A helical surface rich in leucine, valine and alanine, with charged and polar residues scattered through it, poses a problem of fit: a binder must shield the greasy side chains from water without stranding the polar ones. Here that surface belongs to a DUF86 domain-containing protein from Nocardioides terrae. All structures and outcomes are model predictions, and experiments might show something different.

Target sequence: MAYDAILRNLAVLGEAVRALPEEARAEYPDVPWPAIAGLRNVVIHEYFRVDPDVVRDIVENQLAPFADQLRAR

The starting design, a 90-residue minibinder: QSPIEYGRMVTKEEFAKFEKEAKNLKDYIYMQLSFMENAAKETEKLLIEFLEENKDGSVPEERIEFVKGAKEFAKQAQIILSEAKKRLLQ

Structure prediction before any mutation:
């Protein structure tokens, strides 16, 4: 029950990225579009192809360092 | 300070008017990032509740590990989306 809601909310994150106009990404390059798009990828592959270790790796090695860089500035 | 007035109700017609002005693309992006941030926050809440409700070991360990990873993911998403909104506005 709650697990499906979790997946739906994560999918909303990814779909919102895809719904943004392509020019928006180029217009505001400082926005971390690749990290945002990565959120959608986690949801798409969670049940079928991506295991918990992959999710952890994305968060720890890609998202968290990027978030830390953004905040340090 | 948000370009989104009163924070919630932007119709398709209102967005089209905002797009005619260059600053209105920024407002639309800000609204979408805020929507995603709220979704991530809600997702983290559900993940926390799931872990609390399933401490008894009835759920497979692999599912628990995924949910823990997804919780950290949702937390990092909120940080990224918050920073994206800040950079959009600068």
């Amino acid at each position: 029950m709650a697990y499906d809601a979790i997946l739906r909310n994560l999918a909303v994150l990814g779909e919102a990225v895809r719904a943004l106009p392509e020019e928006a990404r180029a217009e505001y390059p400082d926005v971390p579009w690749p990290a945002i798009a990565g959120l959608r990828n986690v949801v798409i592959h969670e049940y079928f192809r991506v295991d918990p270790d992959v999710v952890r790796d994305i968060v720890e090695n890609q998202l968290a360092p990027f978030a830390d860089q953004l905040r340090a500035r | 300070q948000s370009p989104i007035e009163y924070g919630r109700m932007v119709t398709k017609e209102e967005f089209a008017k905002f797009e005619k002005e260059a600053k209105n693309l920024k407002d639309y992006i800000y609204m979408q990032l805020s929507f995603m941030e709220n979704a991530a926050k809600e997702t983290e809440k559900l993940l926390i509740e799931f872990l609390e409700e399933n401490k008894d070991g009835s759920v497979p360990e692999e599912r628990i590990e995924f949910v823990k990873g997804a919780k950290e993911f949702a937390k990092q998403a909120q940080i990224i989306l918050s920073e994206a909104k800040k950079r959009l506005l600068q």

Initially, the binder meets the target through its second and third helices. Every mutation is made in the binder, on the best design so far.

## Variant 1: positions 42 and 77

Glutamate 42 to valine with alanine 77 to proline probably makes a far weaker binder than the starting design, and is dropped. Binder Glu42 only grazes target Asn9, whereas binder Ala77 rests on target Leu39. The variant has no reliable pose. Proline lacks the backbone NH that a helix needs, so distortion of the third helix is a plausible cause.

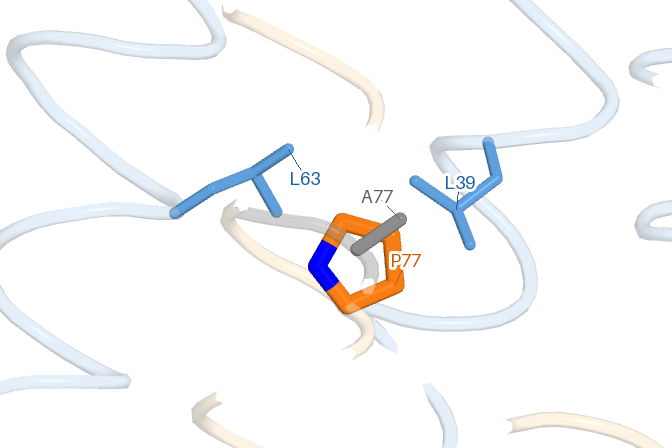
Alanine 77 to proline, overlaid on the earlier pose near target Leu39 and Leu63, with the old side chain gray, the new one orange and target residues blue. Each close-up shows one of several predicted models, with close polar atoms joined by dashes; only those that persist from model to model count as bonds in the text.

## Variant 2: positions 11 and 73

With threonine 11 to valine and phenylalanine 73 to leucine, the binder is predicted to bind far more readily, and both mutations are kept. Binder Thr11 has no steady partner, but valine, with a methyl in place of the hydroxyl, packs against target Val12, Glu15 and Ala16. Binder Pro3, Arg8 and Val10 also gain contacts. At position 73, leucine keeps target Val42 but gives up Leu10, Leu39 and Leu63. Recruiting the first helix may explain the gain, although neither mutation is tested alone.

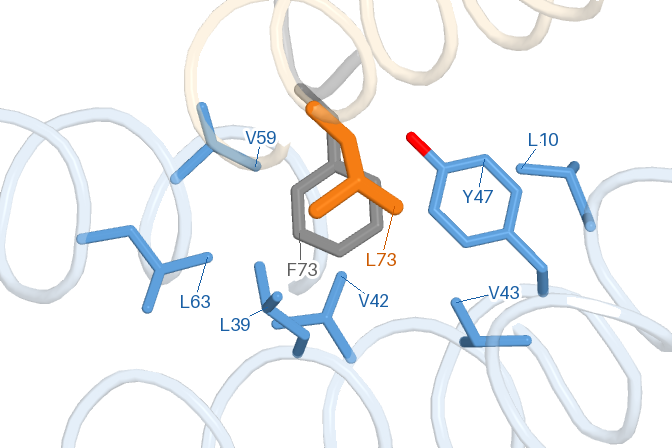
Phenylalanine 73 to leucine, with target Leu10, Leu39, Val42 and Leu63.

## Variant 3: positions 11 and 25

The modelled complex carrying valine 11 to tryptophan and leucine 25 to phenylalanine is much less tight than the best design so far. Tryptophan reaches target Ala19 but leaves Val12, while phenylalanine trades target Glu27 for Pro21 and Ala24. Binder Phe15 also loses target Ala16. The rings may be too bulky for the existing fit, and neither is kept.

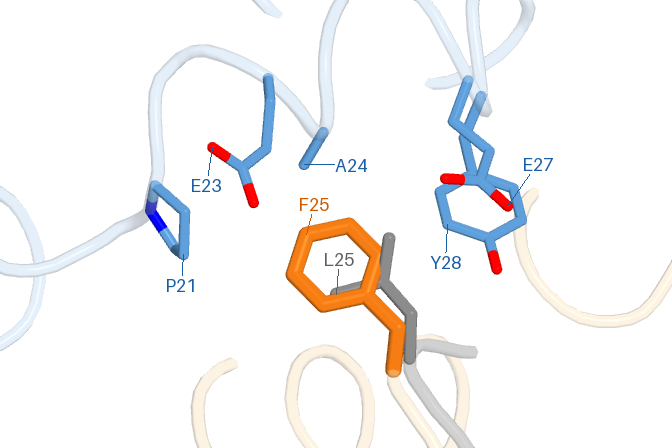
Leucine 25 to phenylalanine, with target Pro21, Glu23, Ala24, Glu27 and Tyr28.

## Variant 4: positions 63 and 87

Arginine 63 to leucine with arginine 87 to asparagine probably gives a much weaker binder, and is set aside. Leucine barely reaches target Tyr3, on which binder Arg63 packs. Binder Arg87 hydrogen-bonds to the backbone of target Asp30, whereas the shorter asparagine only brushes target Tyr28. The pose shifts, and binder Leu25 and Lys26 leave that tyrosine, suggesting that an anchor has been lost.

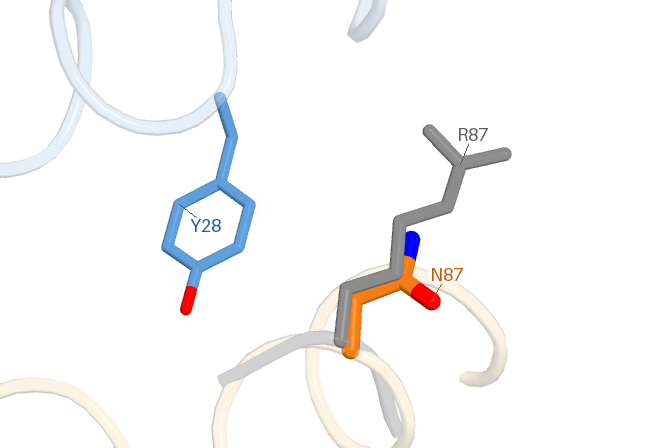
Arginine 87 to asparagine near target Tyr28, with the old binder overlaid on the new pose.

## Variant 5: positions 35 and 87

After phenylalanine 35 to methionine and arginine 87 to tyrosine, the binder is expected to bind far less readily, so neither is retained. Binder Phe35 covers target Val12, and binder Arg87 holds target Asp30. Without a dependable pose, new contacts cannot be read, though losing the flat ring or the flexible cation could each matter.

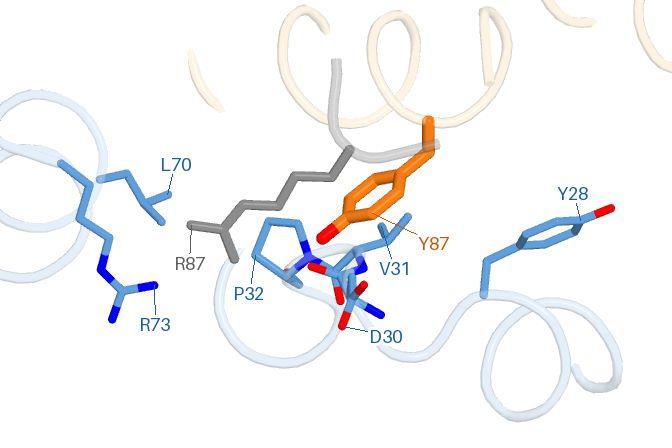
Arginine 87 to tyrosine, overlaid on the earlier pose near target Asp30, Val31 and Arg73.

## Variant 6: positions 11 and 67

With valine 11 to threonine and valine 67 to threonine, the complex is predicted to be far looser, and the pair is discarded. No convincing pose emerges. Binder Val67 scarcely touches target Tyr3, but binder Val11 sits on target Val12, Glu15 and Ala16. Threonine has nearly the shape of valine, so the cost of burying a hydroxyl is a reasonable suspect.

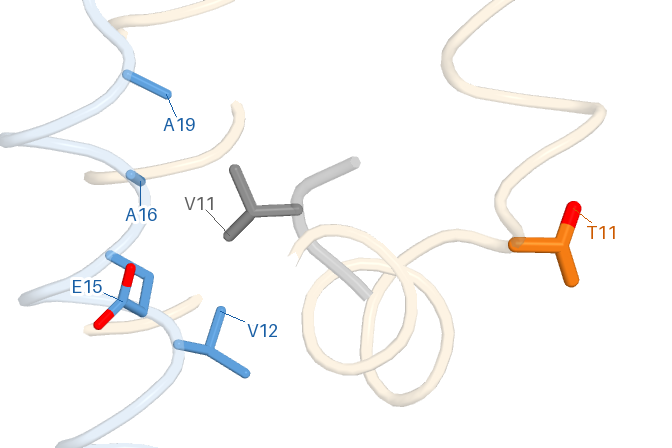
Valine 11 to threonine, overlaid on the earlier pose near target Val12, Glu15 and Ala16.

## Variant 7: positions 7 and 25

Glycine 7 to histidine with leucine 25 to lysine is probably much weaker in binding than the best design so far, which stands. Where glycine hardly touches the target, histidine meets target Arg8 and Ala11, but binder Pro3 and Tyr6 lose contacts. Lysine forms a salt bridge with target Glu27 while abandoning Glu23 and Tyr28. An exposed ion pair may be poor compensation for that lost packing.

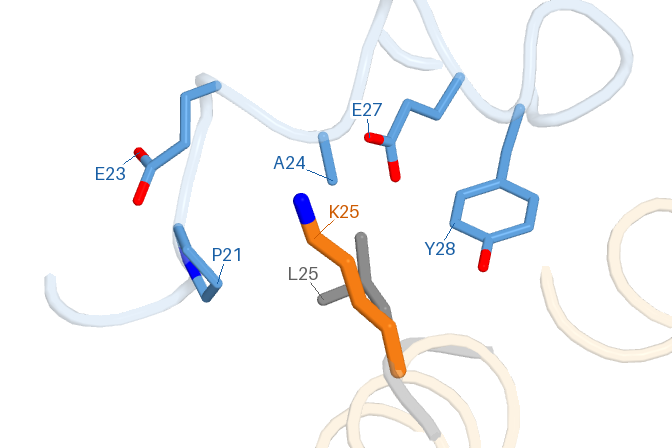
Leucine 25 to lysine, with target Glu23, Glu27 and Tyr28.

## Variant 8: positions 7 and 83

Given glycine 7 to methionine and glutamate 83 to arginine, the binder is modelled as binding far less readily, and neither survives. Arginine keeps the glutamate's packing on target Leu70 and adds a hydrogen bond to its backbone. Methionine contacts target Arg8, Ala11 and Val12, yet binder Pro3 and Tyr6 lose the same contacts as with histidine. The repetition suggests that a large side chain here props the first helix away.

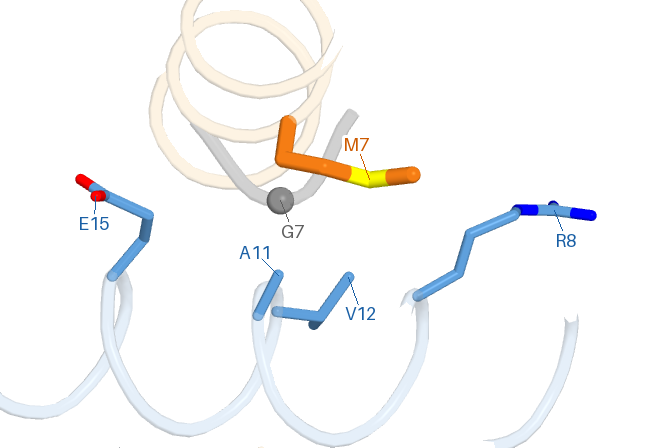
Glycine 7 to methionine, with target Arg8, Ala11, Val12 and Glu15.

## Variant 9: positions 47 and 87

The complex with leucine 47 to alanine and arginine 87 to lysine is predicted to be tighter, making this the best design so far. Alanine largely gives up the leucine's contact with target Ile6. Lysine loses the backbone hydrogen bond but packs on target Asp30 and Val31, and the close approach to the like-charged target Arg73 disappears. Relief of repulsion may help, although the credit cannot be divided between the mutations.

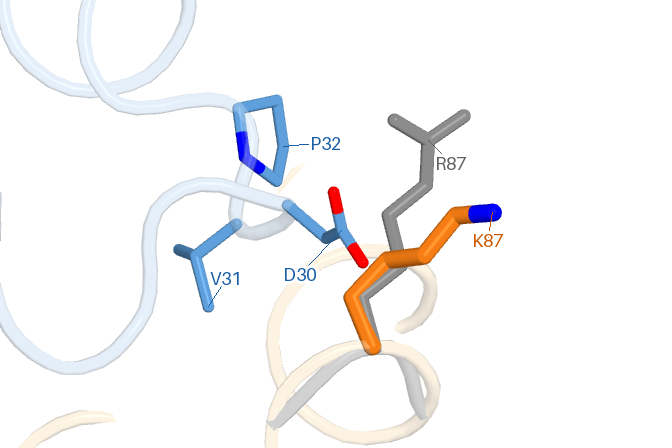
Arginine 87 to lysine near target Asp30, Val31 and Pro32, with the old binder overlaid on the new pose.

## Variant 10: positions 32 and 63

Glutamine 32 to isoleucine with arginine 63 to isoleucine probably binds about as well as the best design so far, which is unchanged. The isoleucines inherit the old contacts, with target Leu20 and Tyr3 respectively, although binder Met36 loses that leucine. These positions seem to supply packing that needs no polar tip.

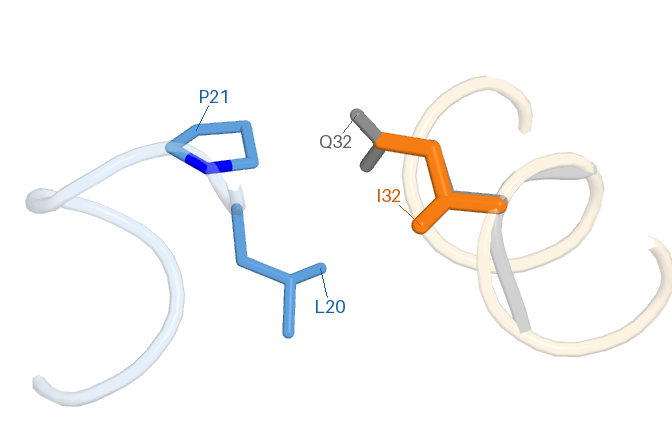
Glutamine 32 to isoleucine near target Leu20 and Pro21, with the old binder overlaid on the new pose.

## Variant 11: positions 77 and 88

With alanine 77 to glycine and leucine 88 to methionine, the binder is expected to bind much as before, and neither is adopted. Glycine barely touches target Leu39, while methionine covers target Tyr28 and Val31 just as leucine does. The alanine's methyl appears dispensable, which fits the idea that proline's trouble lies in the backbone.

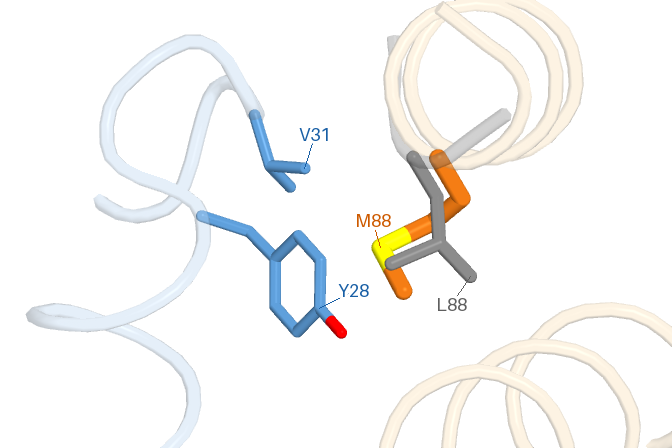
Leucine 88 to methionine, with target Tyr28 and Val31.

## Variant 12: positions 29 and 43

The complex bearing isoleucine 29 to threonine and threonine 43 to asparagine is predicted to be about as tight, so the pair is left behind. Position 29 loses its packing on target Ala24 and Tyr28. Position 43 goes from glancing contacts to packing on target Ile6 and Asn9, with a hydrogen bond to the isoleucine's backbone. Gain and loss may cancel.

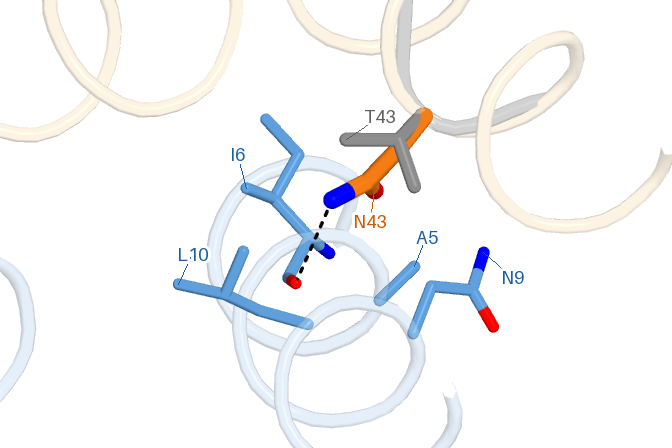
Threonine 43 to asparagine, with target Ile6, Asn9 and Leu10.

## Variant 13: positions 63 and 73

Arginine 63 to lysine with leucine 73 to alanine is probably an equally good binder, and is not carried forward. Lysine still lies on target Tyr3. Alanine surrenders most of the leucine's contact with target Val42 and Val43, while binder Thr43 and Ala84 pick up target Leu10 and Ile36. Small adjustments elsewhere may absorb the lost bulk.

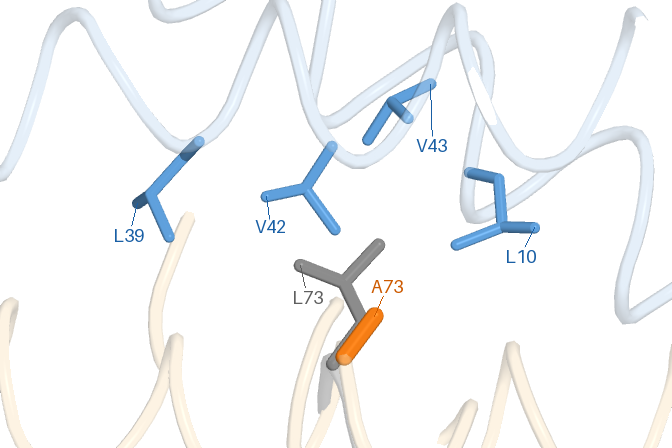
Leucine 73 to alanine, with target Leu39, Val42 and Val43.

## Variant 14: positions 28 and 80

After tyrosine 28 to glutamate and isoleucine 80 to tyrosine, the binder is predicted to bind far less readily, and both are rejected. Glutamate loses the ring's contact with target Pro21. The new tyrosine leaves the isoleucine's patch of target Ala35, Ile36 and Leu39 to pack on Leu63, Phe66 and Ala67. It hydrogen-bonds to the backbone of target Leu63 and Ala64, but this apparently cannot repay the lost nonpolar contacts.

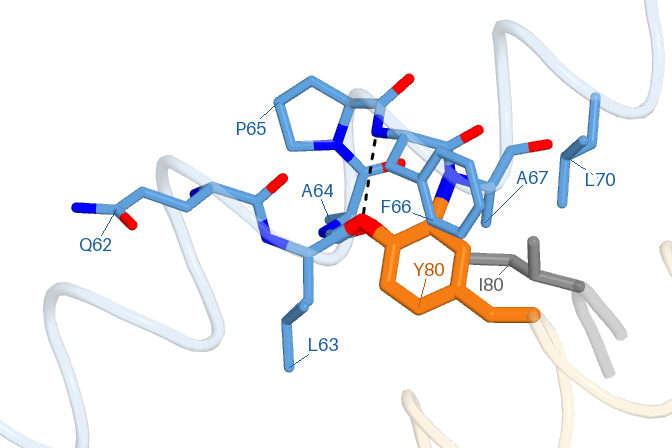
Isoleucine 80 to tyrosine near target Leu63, Ala64, Phe66 and Ala67, with the old binder overlaid on the new pose.

## Variant 15: positions 50 and 63

With phenylalanine 50 to tyrosine and arginine 63 to lysine, the modelled complex is about as tight as the best design so far, which stays. Both positions keep target Tyr3, and the new tyrosine also reaches target Ala2. These conservative swaps preserve the ring and the charge, which probably explains the tie.

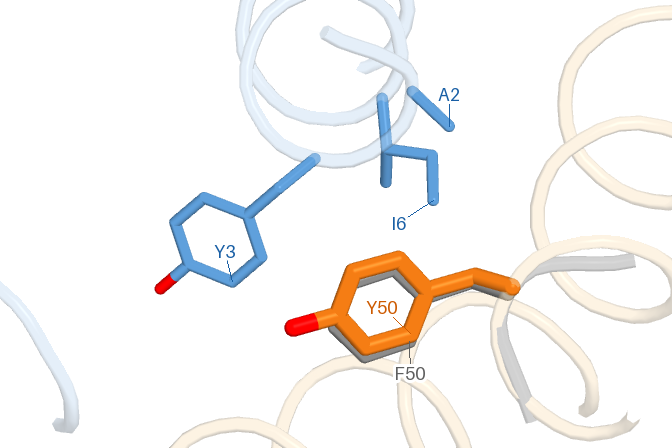
Phenylalanine 50 to tyrosine, with target Ala2, Tyr3 and Ile6.

## Variant 16: positions 6 and 73

Tyrosine 6 to tryptophan with leucine 73 to isoleucine probably binds equally well, and is not taken up. Tryptophan keeps target Arg8 but loses Val12. Isoleucine keeps target Val42 and Val43 and adds Glu46. Together with the alanine result, this suggests that position 73 accepts various aliphatic shapes.

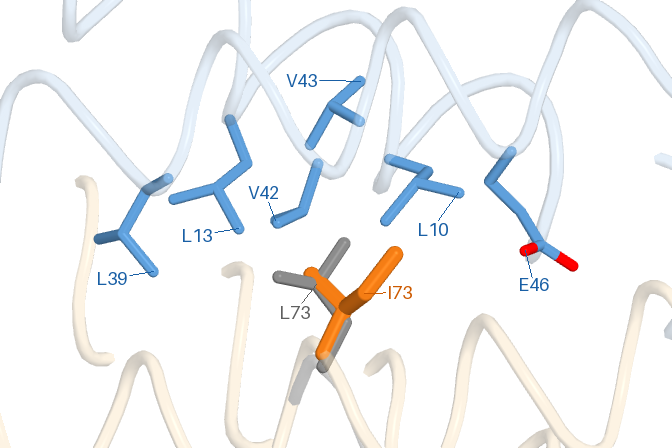
Leucine 73 to isoleucine, with target Val42, Val43 and Glu46.

## Variant 17: positions 39 and 66

With alanine 39 to asparagine and phenylalanine 66 to valine, the binder is predicted to bind more readily, and both are kept. Alanine barely reaches target Asn9 and Val12, whereas asparagine packs on both and hydrogen-bonds to the Asn9 backbone. Binder Thr43 gains a hydrogen bond to that same residue. Valine retains target Tyr3 but sheds Leu7, Leu10, Glu46 and Val50. The polar pairing may drive the gain, though the smaller side chain could also ease the fit.

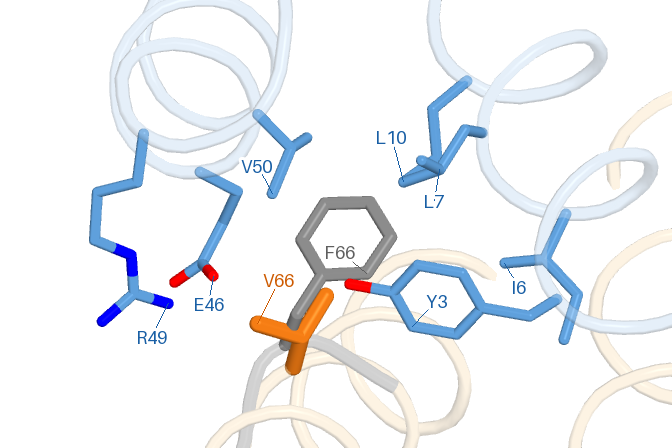
Phenylalanine 66 to valine, with target Tyr3, Leu7, Leu10, Glu46 and Val50.

## What this target wants

Variant 17 is the overall best, with a confidently modelled interface and far stronger predicted binding than the start. It carries Val11, Asn39, Ala47, Val66, Leu73 and Lys87.

Final sequence: QSPIEYGRMVVKEEFAKFEKEAKNLKDYIYMQLSFMENNAKETEKLAIEFLEENKDGSVPEERIEVVKGAKELAKQAQIILSEAKKKLLQ

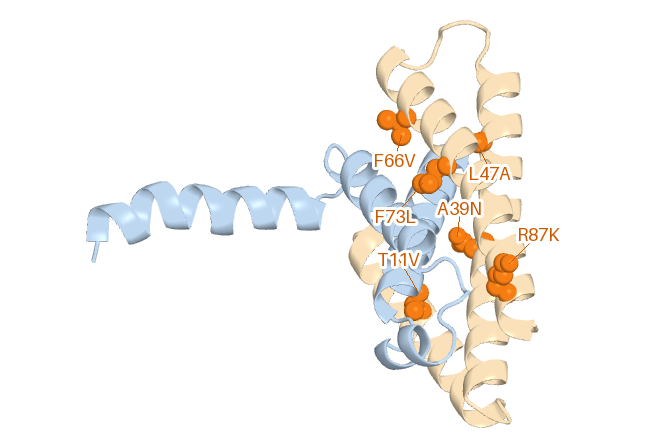
The final complex, with the target pale blue, the binder pale orange and side chains that differ from the start as orange spheres.

Because the mutations come in pairs, single-position preferences remain inferences. The predictions favor a closely seated first helix, with glycine at binder position 7 and a compact nonpolar valine at 11 against target Val12 and Ala16. They favor keeping binder Leu25, Tyr28, Phe35 and Ile80 as nonpolar packing against target Tyr28, Pro21, Val12 and Leu39, respectively. Polar groups suit particular spots: binder Asn39 and Thr43 at target Asn9, and a flexible cation, binder Lys87, beside target Asp30.

Modest aliphatic side chains suffice at binder positions 47, 66 and 73, while 32, 50, 63 and 88 allow some substitution. The predictions argue against bulk at 7, tryptophan or threonine at 11, proline within the third helix, and trading established packing for an isolated salt bridge or hydrogen bond.